Designing a minibinder against CutA

The starting design is a helical minibinder of 91 residues that rests mainly its third and fourth helices against the target, the divalent-cation tolerance protein CutA. Every structure and binding outcome here comes from computation, not measurement.

Target sequence: MVETPDFALIYITCPNEEEAVRIARLVLERRLAACANIVPRVRSLYWWKGQLQDEGESLLFLKAPYSYYEEVEKLVRTHHPYQVPAIVRLPLTAGLEEYFRWIAAETSFDY

Starting design: GKEEKMREALRALYLFLKGEIEEEELEEAIEEVFEGDESKYNKFRNLVEALLLDDVDDDEYAILARKRAKRLLKEAAEYFGDEELLEVLNR

Here is the predicted structure of the unmutated complex.
């Protein structure tokens, strides 16, 4: 039986670091992720409308509950400058237990 | 203690949802209840804001945010035995 993981890394490409930070803040402020890591500059090569593109971009990684992906996707889609951004969820099948507990605490309601 | 403060915040939310207090009164109550605990204040306020999102126009984000907020608030109400708040949240 394959179990659904509790946490995920959400991968998002952005046109630049400023936009990555802006989107990260939107997600974090709503408690949809506990952490954002940004790679300020990557070189992206990709096919688009039959032509190979070569662009500078930024990467945004969010650490979040696995089940929050769709909510994050909908939020980001309404605020992302790209018409078709790369937004994907990678399951976290293992990790430091205390780190996962911290992700849960920051994205949940504790009492 | 901490549990008593959370019960007070849940009661204020209940009164607001019943229309017995206004949004400003709810905000003031939450600020007073969680004075000195910015983390709990931020988390509780975040859930209330999500719960109150307008769903008029098929906003998919708002639908999901309200469902998540409602679920988390119901879990808290169950933990504290607040049957009145549970009933209102189930409407």
């Amino acid at each position: 039986m394959v179990e659904t993981p509790d946490f995920a890394l959400i991968y998002i490409t952005c046109p630049n670091e400023e936009e990555a930070v802006r989107i990260a803040r939107l997600v974090l402020e709503r408690r949809l992720a506990a952490c954002a890591n940004i790679v300020p500059r990557v070189r992206s090569l990709y096919w688009w409308k039959g032509q190979l593109q070569d662009e500078g971009e930024s990467l945004l990684f969010l650490k979040a509950p696995y089940s929050y992906y769709e909510e994050v996707e909908k939020l980001v889609r309404t605020h992302h400058p790209y018409q078709v951004p790369a937004i994907v969820r990678l399951p976290l099948t293992a990790g430091l237990e205390e780190y996962f507990r911290w992700i849960a605490a920051e994205t949940s309601f504790d009492y | 203690g901490k549990e008593e403060k959370m019960r007070e915040a849940l009661r204020a939310l209940y009164l607001f949802l019943k229309g017995e207090i206004e949004e400003e009164e709810l905000e003031e109550a939450i600020e007073e209840v969680f004075e000195g605990d910015e983390s709990k204040y931020n988390k509780f306020r975040n859930l209330v804001e999500a719960l109150l999102l307008d769903d008029v126009d098929d906003d998919e984000y708002a639908i999901l945010a309200r469902k998540r907020a409602k679920r988390l608030l119901k879990e808290a109400a169950e933990y504290f035995g607040d049957e009145e708040l549970l009933e209102v949240l189930n409407r």

On binder helix 3, N42, K43 and N46 meet the target around R30 and R31. On helix 4, E60, Y61, L64 and R68 lie along the target helix that carries E70, E71 and K74. Binder M6, F44, L47, A76, Y79 and F80 gather around target F109 and Y111, in the tail of the target chain.

Each variant is made from the working design, the best so far, and compared with it. The starting design fills that role first. Residues belong to the binder unless marked as the target's.

1. What does Y79->K, on helix 4, do? Prediction: binding is reduced. The tyrosine rests against target Y111, whereas lysine hardly reaches it, and A76 also loses touch with target F109. A flexible, charged chain is probably a poor substitute for a ring beside this aromatic tail.

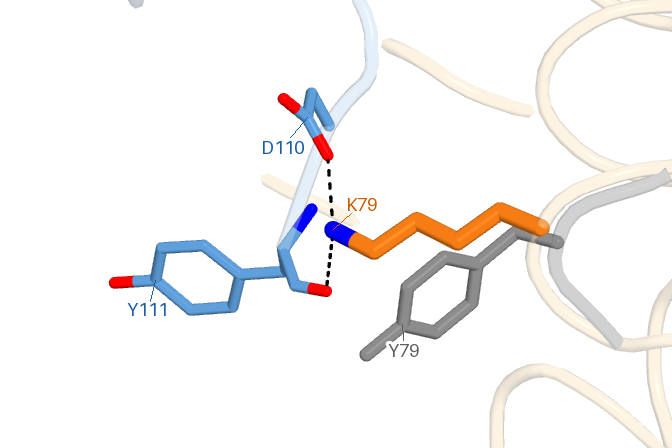
Y79->K beside target D110 and Y111, with the old side chain gray, the new one orange and target residues blue. In every panel, a dashed line is a polar contact in that particular model; the text goes by what most predictions agree on, which may be fewer bonds.

2. How do M6->V on helix 1 and K43->H and F44->Y on helix 3 fare together? Prediction: they reduce binding. V6 and Y44 keep their predecessors' contacts. H43 lies against target R31 and F109 but lacks the lysine's salt bridge to target D110 and hydrogen bond to the backbone of target A105. S39 replaces N42 as hydrogen-bond partner of target R31, and binder R71 gains a bond to target Y68. The lysine's lost bonds may matter, though no replacement is isolated.

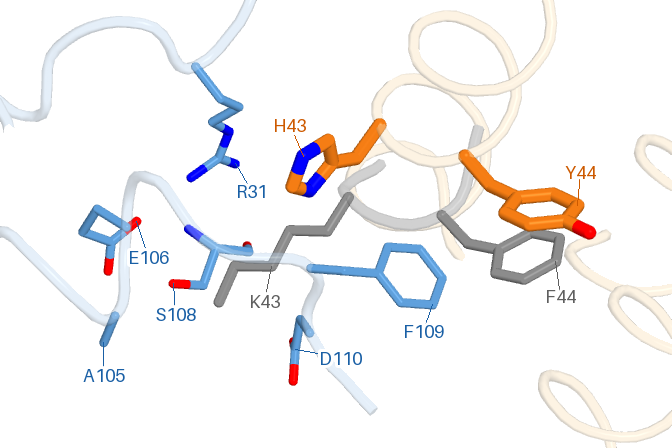
K43->H and F44->Y with target R31, A105, F109 and D110.

3. What follows from K43->D on helix 3 with E60->D and R68->F on helix 4? Prediction: binding is greatly reduced. The original residues form salt bridges with target D110, K74 and E71, respectively. The variant cannot be placed reliably, so its contacts are unknown. Putting an acid near target D110 and removing the positive partner of target E71 are both plausible costs.

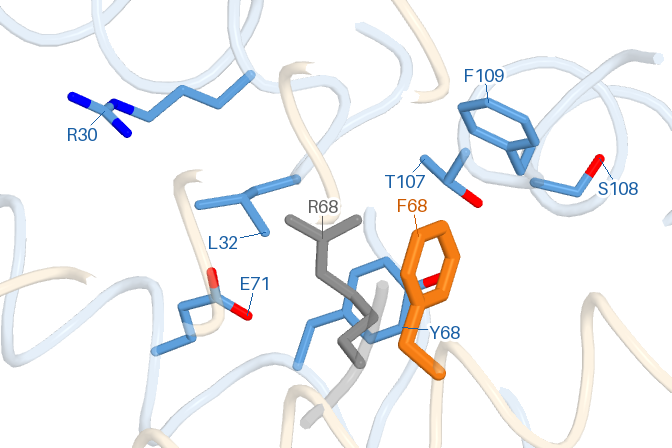
R68->F among target L32, Y68 and E71.

4. What if helix 4 takes L72->Q, A76->I and F80->L? Prediction: the result is reduced binding. Q72 gains a hydrogen bond to target Y68 and I76 keeps the alanine's partners, but L80 loses the ring's contact with target Y111. Elsewhere F34 and K40 meet target F109, while M6, L47 and R68 part from target Y111, F109 and L32, respectively. The rearranged packing may cost more than the new bond returns.

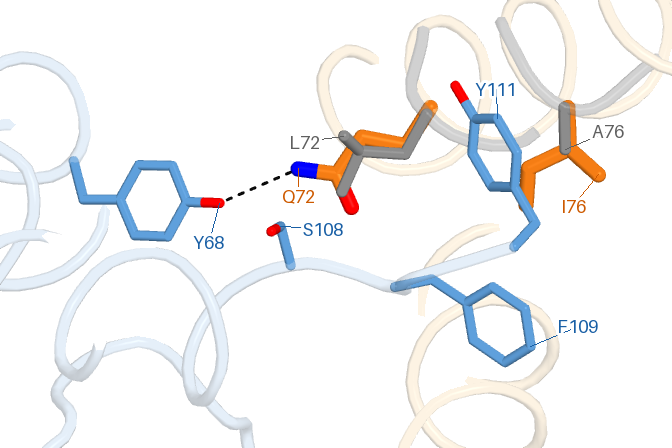
A76->I and L72->Q near target Y68, S108, F109 and Y111.

5. How does the design respond to K40->N and F44->W on helix 3 plus A65->Y on helix 4? Prediction: binding is reduced. W44 meets target F109 as phenylalanine does, N40 has no lasting contact, and Y65 only grazes target R30 and E71. The salt bridge to target D110 passes from K43 to K2, and K43 bonds to the backbone of target S108. The larger rings seem to add little, but the contacts give no clear cause.

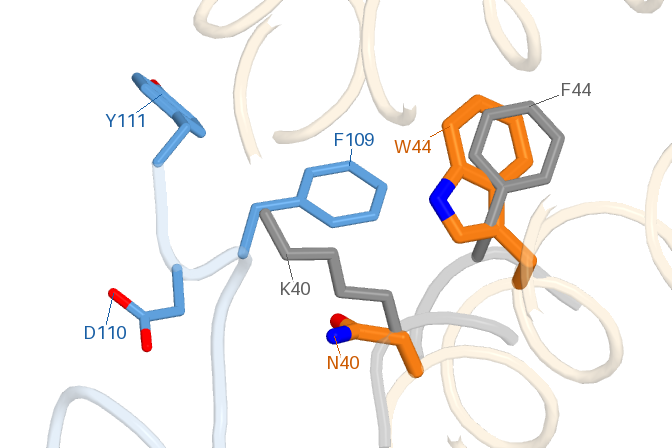
F44->W and K40->N beside target F109, D110 and Y111.

6. What comes of L64->F, A65->F and Y79->H, all on helix 4? Prediction: binding is sharply reduced. In the working design, L64 lies against target E70 and E71, A65 skims target E71, and Y79 meets target Y111. No dependable arrangement emerges for the variant. Adjacent phenylalanines might crowd the target helix, although their effect cannot be separated from the histidine's.

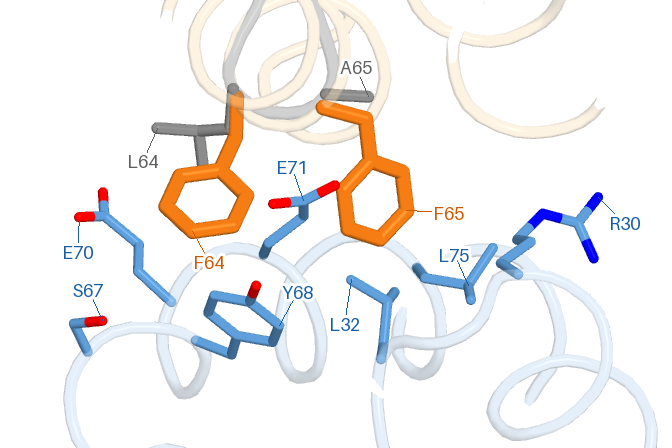
L64->F and A65->F laid onto the earlier design's pose, near target Y68, E70 and E71.

7. What happens with M6->F on helix 1 and N42->Y and N46->Y on helix 3? Prediction: this combination reduces binding. F6 still meets target F109 and Y111, but the tyrosines give up the asparagines' hydrogen bonds to target R31 and the backbone of target E29. Y42 finds no steady partner, while Y46 leans on target E29 and R30 and leaves target R31. A76 also loses target F109. These losses may outweigh new contacts from E3 to target Y111 and from K43 to the backbone of target S108.

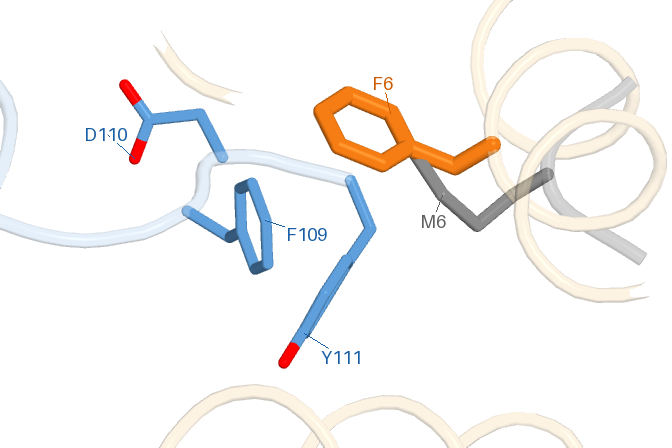
M6->F next to target F109, D110 and Y111.

8. What is the effect of Y79->G alone? Prediction: binding is reduced. With no side chain, glycine keeps only a trace of the contact with target Y111, and it may also loosen helix 4. Since lysine falls short here too, the simplest reading is that the tyrosine ring contributes useful packing.

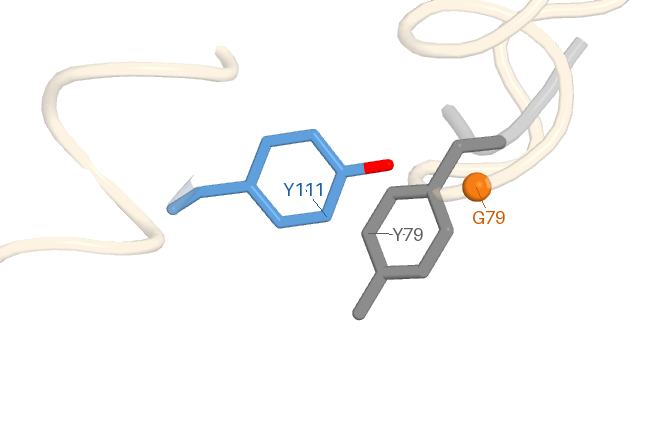
Y79->G beside target Y111.

9. How do M6->V on helix 1 and L72->F and E75->K on helix 4 work out? Prediction: binding is improved. F72 settles against target S108, which leucine only brushes. V6 retains target F109 and Y111, and K75, like the glutamate, scarcely meets target Y111. K40 gains contact with target F109 as A76 loses it, and K43 gives up its salt bridge to target D110. Fuller packing at position 72 is one possible reason, but no single replacement can be credited. All three enter the working design.

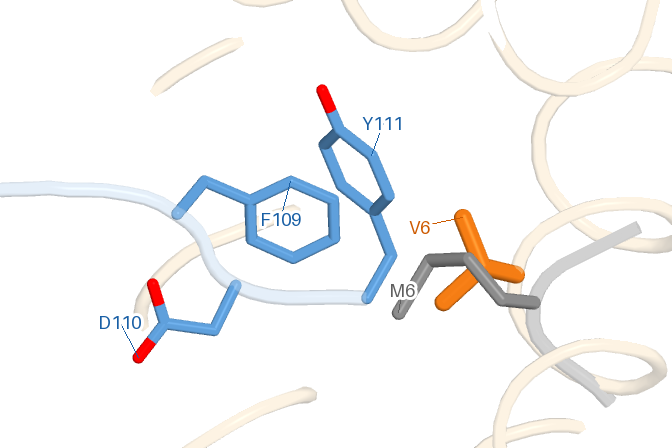
M6->V with target F109, D110 and Y111.

10. What does N46->V, on helix 3, bring? Prediction: it improves binding. In the current working design, N46 makes only glancing contact with target E29, R30 and R31. Valine sits against both arginines, although K43 loses a contact with target F109. Arginine has a nonpolar stem beneath its charged tip, which probably suits a compact hydrophobic neighbor better than a loosely engaged amide. V46 is carried forward.

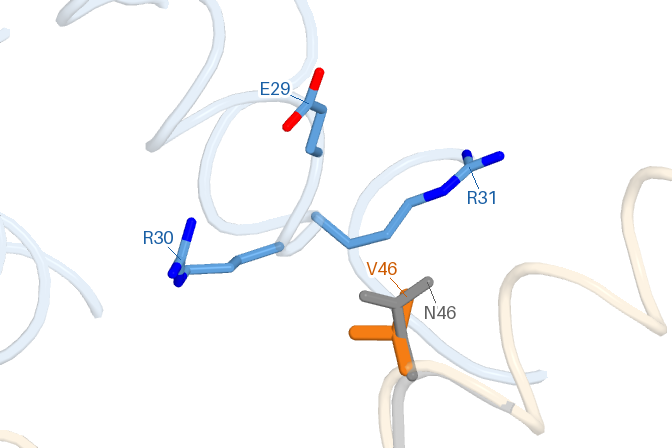
N46->V alongside target E29, R30 and R31.

11. What happens when helix 4 takes K75->I? Prediction: binding is greatly reduced. Isoleucine presses against target Y111, which lysine only skims, so the contacts do not explain the loss. The lysine's charge or its better fit to a helix may count for more than the added packing.

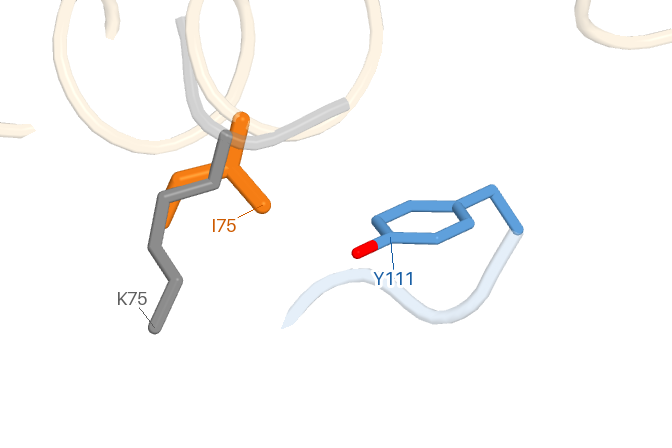
K75->I near target Y111.

12. How does K75->V fare at the same position? Prediction: binding is reduced, though less severely than with isoleucine. Valine also makes closer contact with target Y111 than lysine does. Both replacements remove a charge and branch next to the backbone, a shape that helices tend to disfavor, and either feature could be responsible. An added contact need not improve predicted binding.

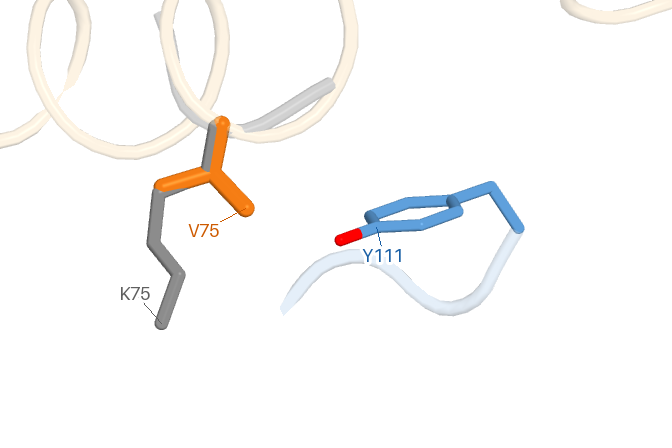
K75->V near target Y111.

13. What results from L64->E, on helix 4? Prediction: binding is strongly reduced. Leucine lies across target E70 and E71. Glutamate instead contacts target E71 and K74, forming a salt bridge with the latter. That bridge probably cannot repay the cost of trading a nonpolar side chain for a negative charge beside the target's glutamates.

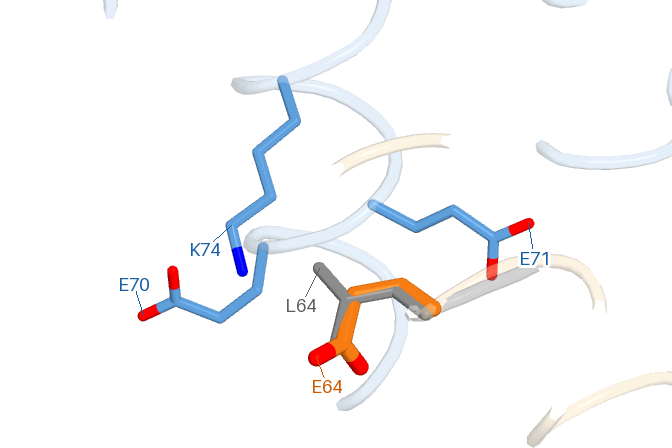
L64->E among target E70, E71 and K74.

14. What does Y61->K do on helix 4? Prediction: it greatly reduces binding. The tyrosine nestles against target E71, K74 and L75 and hydrogen-bonds to target R30, while the lysine variant has no trustworthy placement. Lysine lacks the broad ring and would bring positive charge near target R30 and K74, which suggests that Y61 is an anchor.

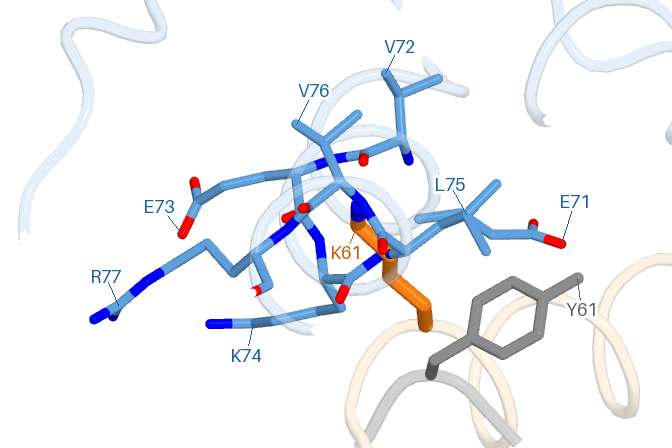
Y61->K laid onto the earlier design's pose, with target E71, K74 and L75.

15. What about R68->L, farther along helix 4? Prediction: binding is sharply reduced. Binder R68 rests on target Y68 and forms a salt bridge with target E71. With leucine, the binder's position is too uncertain to read contacts. The earlier variant containing R68->F fares similarly, consistent with a need for arginine's reach and charge.

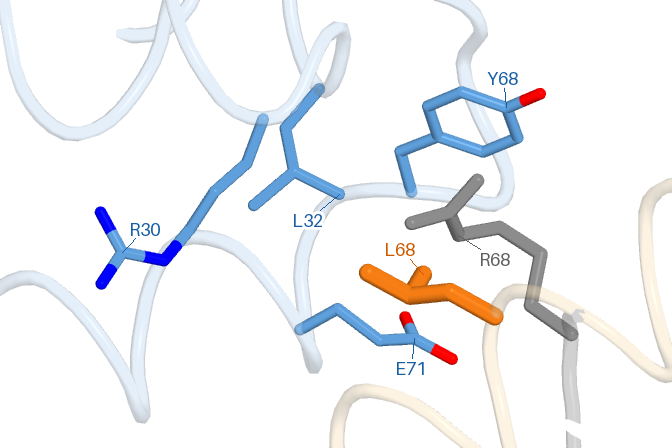
Binder R68->L near target R30, L32, Y68 and E71.

16. What is the joint effect of N42->Q and V46->Y on helix 3 and F72->Q on helix 4? Prediction: binding is reduced. Q42 preserves the hydrogen bond to target R31, but Y46 touches only target R30. Q72 exchanges packing against target S108 for hydrogen bonds to target Y68 and the backbone of target F109. K40 switches from a backbone bond to a salt bridge with target D110, and K43 gains contacts with target S108 and F109. The new polar bonds, which compete with water, may not make up for the lost packing.

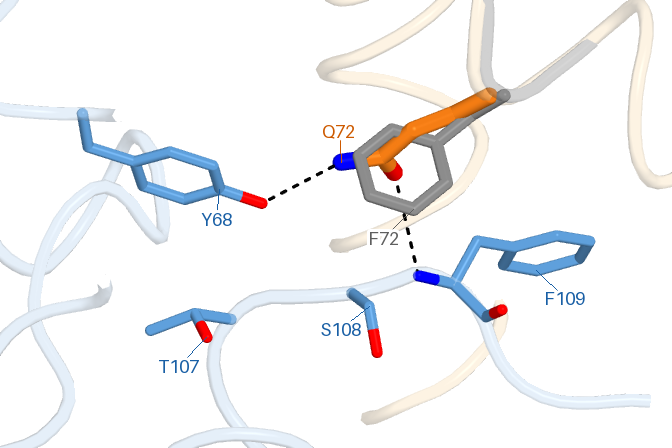
F72->Q with target Y68, S108 and F109.

17. How does V46->I on helix 3 combine with F72->Y and A76->I on helix 4? Prediction: together they reduce binding. I46 keeps target R30 and R31, Y72 keeps target S108 and adds a hydrogen bond to target Y68, and I76 reaches target F109 as well as Y111. The contacts offer no explanation. Each side chain grows, so crowding is possible.

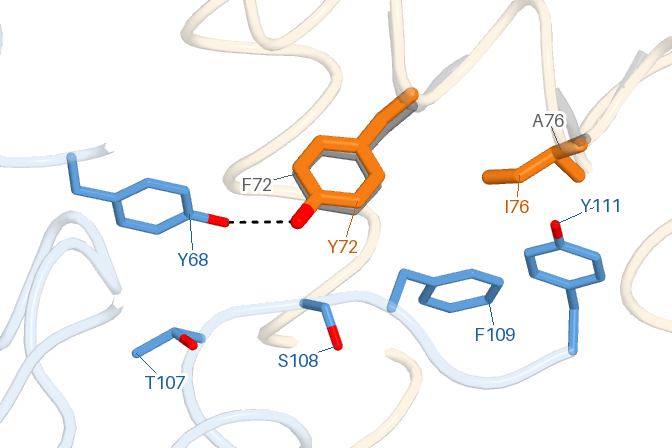
F72->Y and A76->I beside target Y68, S108, F109 and Y111.

18. What follows from E60->T, on helix 4? Prediction: binding is reduced. Glutamate lies against target K74 and forms a salt bridge with it, whereas the short, neutral threonine hardly reaches that lysine. Losing both the packing and the charge attraction is the likely cause.

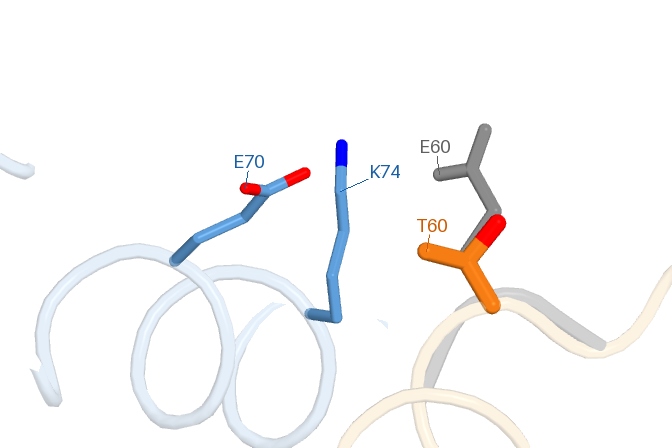
E60->T near target E70 and K74.

19. What follows from E60->D? Prediction: binding is essentially unchanged. Aspartate stays against target K74, though without the salt bridge. Set beside the threonine result, this suggests that an acidic side chain in contact is enough, even without that particular bridge. The working design keeps E60.

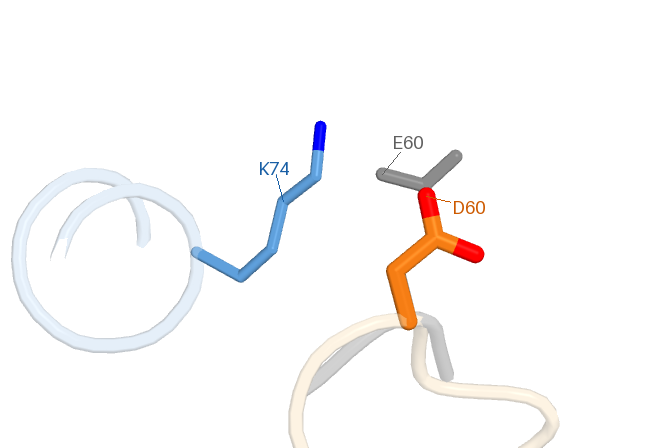
E60->D beside target K74.

The best design is variant 10, which carries M6->V, N46->V, L72->F and E75->K. Its predicted binding is greatly improved over the starting design, and its interface is modelled with confidence.

Final design: GKEEKVREALRALYLFLKGEIEEEELEEAIEEVFEGDESKYNKFRVLVEALLLDDVDDDEYAILARKRAKRFLKKAAEYFGDEELLEVLNR

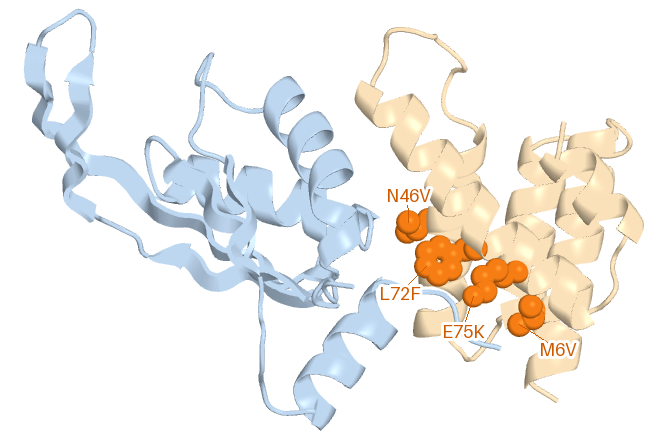
The whole final complex, with the target pale blue, the binder pale orange and side chains that differ from the start as orange spheres.

Along the target helix, the predictions favor an acid at binder position 60 facing target K74, tyrosine at 61 between that helix and target R30, leucine at 64 across target E70 and E71, and arginine at 68 paired with target E71. Against target R30 and R31, they favor a compact, nonpolar valine at 46, with N42 and K43 supplying hydrogen bonds nearby.

Around the target's tail, they favor a largely hydrophobic surface. V6, F44, L47, A76, Y79 and F80 surround target F109 and Y111, F72 meets target S108, and K40 bonds to the backbone of target D110. Of these, only Y79 is tested by single replacements, so the other preferences are less certain.

The predictions argue against an acid at 64, the loss of the ring at 61 or 79, the loss of charge at 60 or 68, and branched nonpolar residues in place of K75. Adding several bulky side chains at once also fares poorly, and a new hydrogen bond or salt bridge is no assurance of better predicted binding, especially when it displaces existing packing.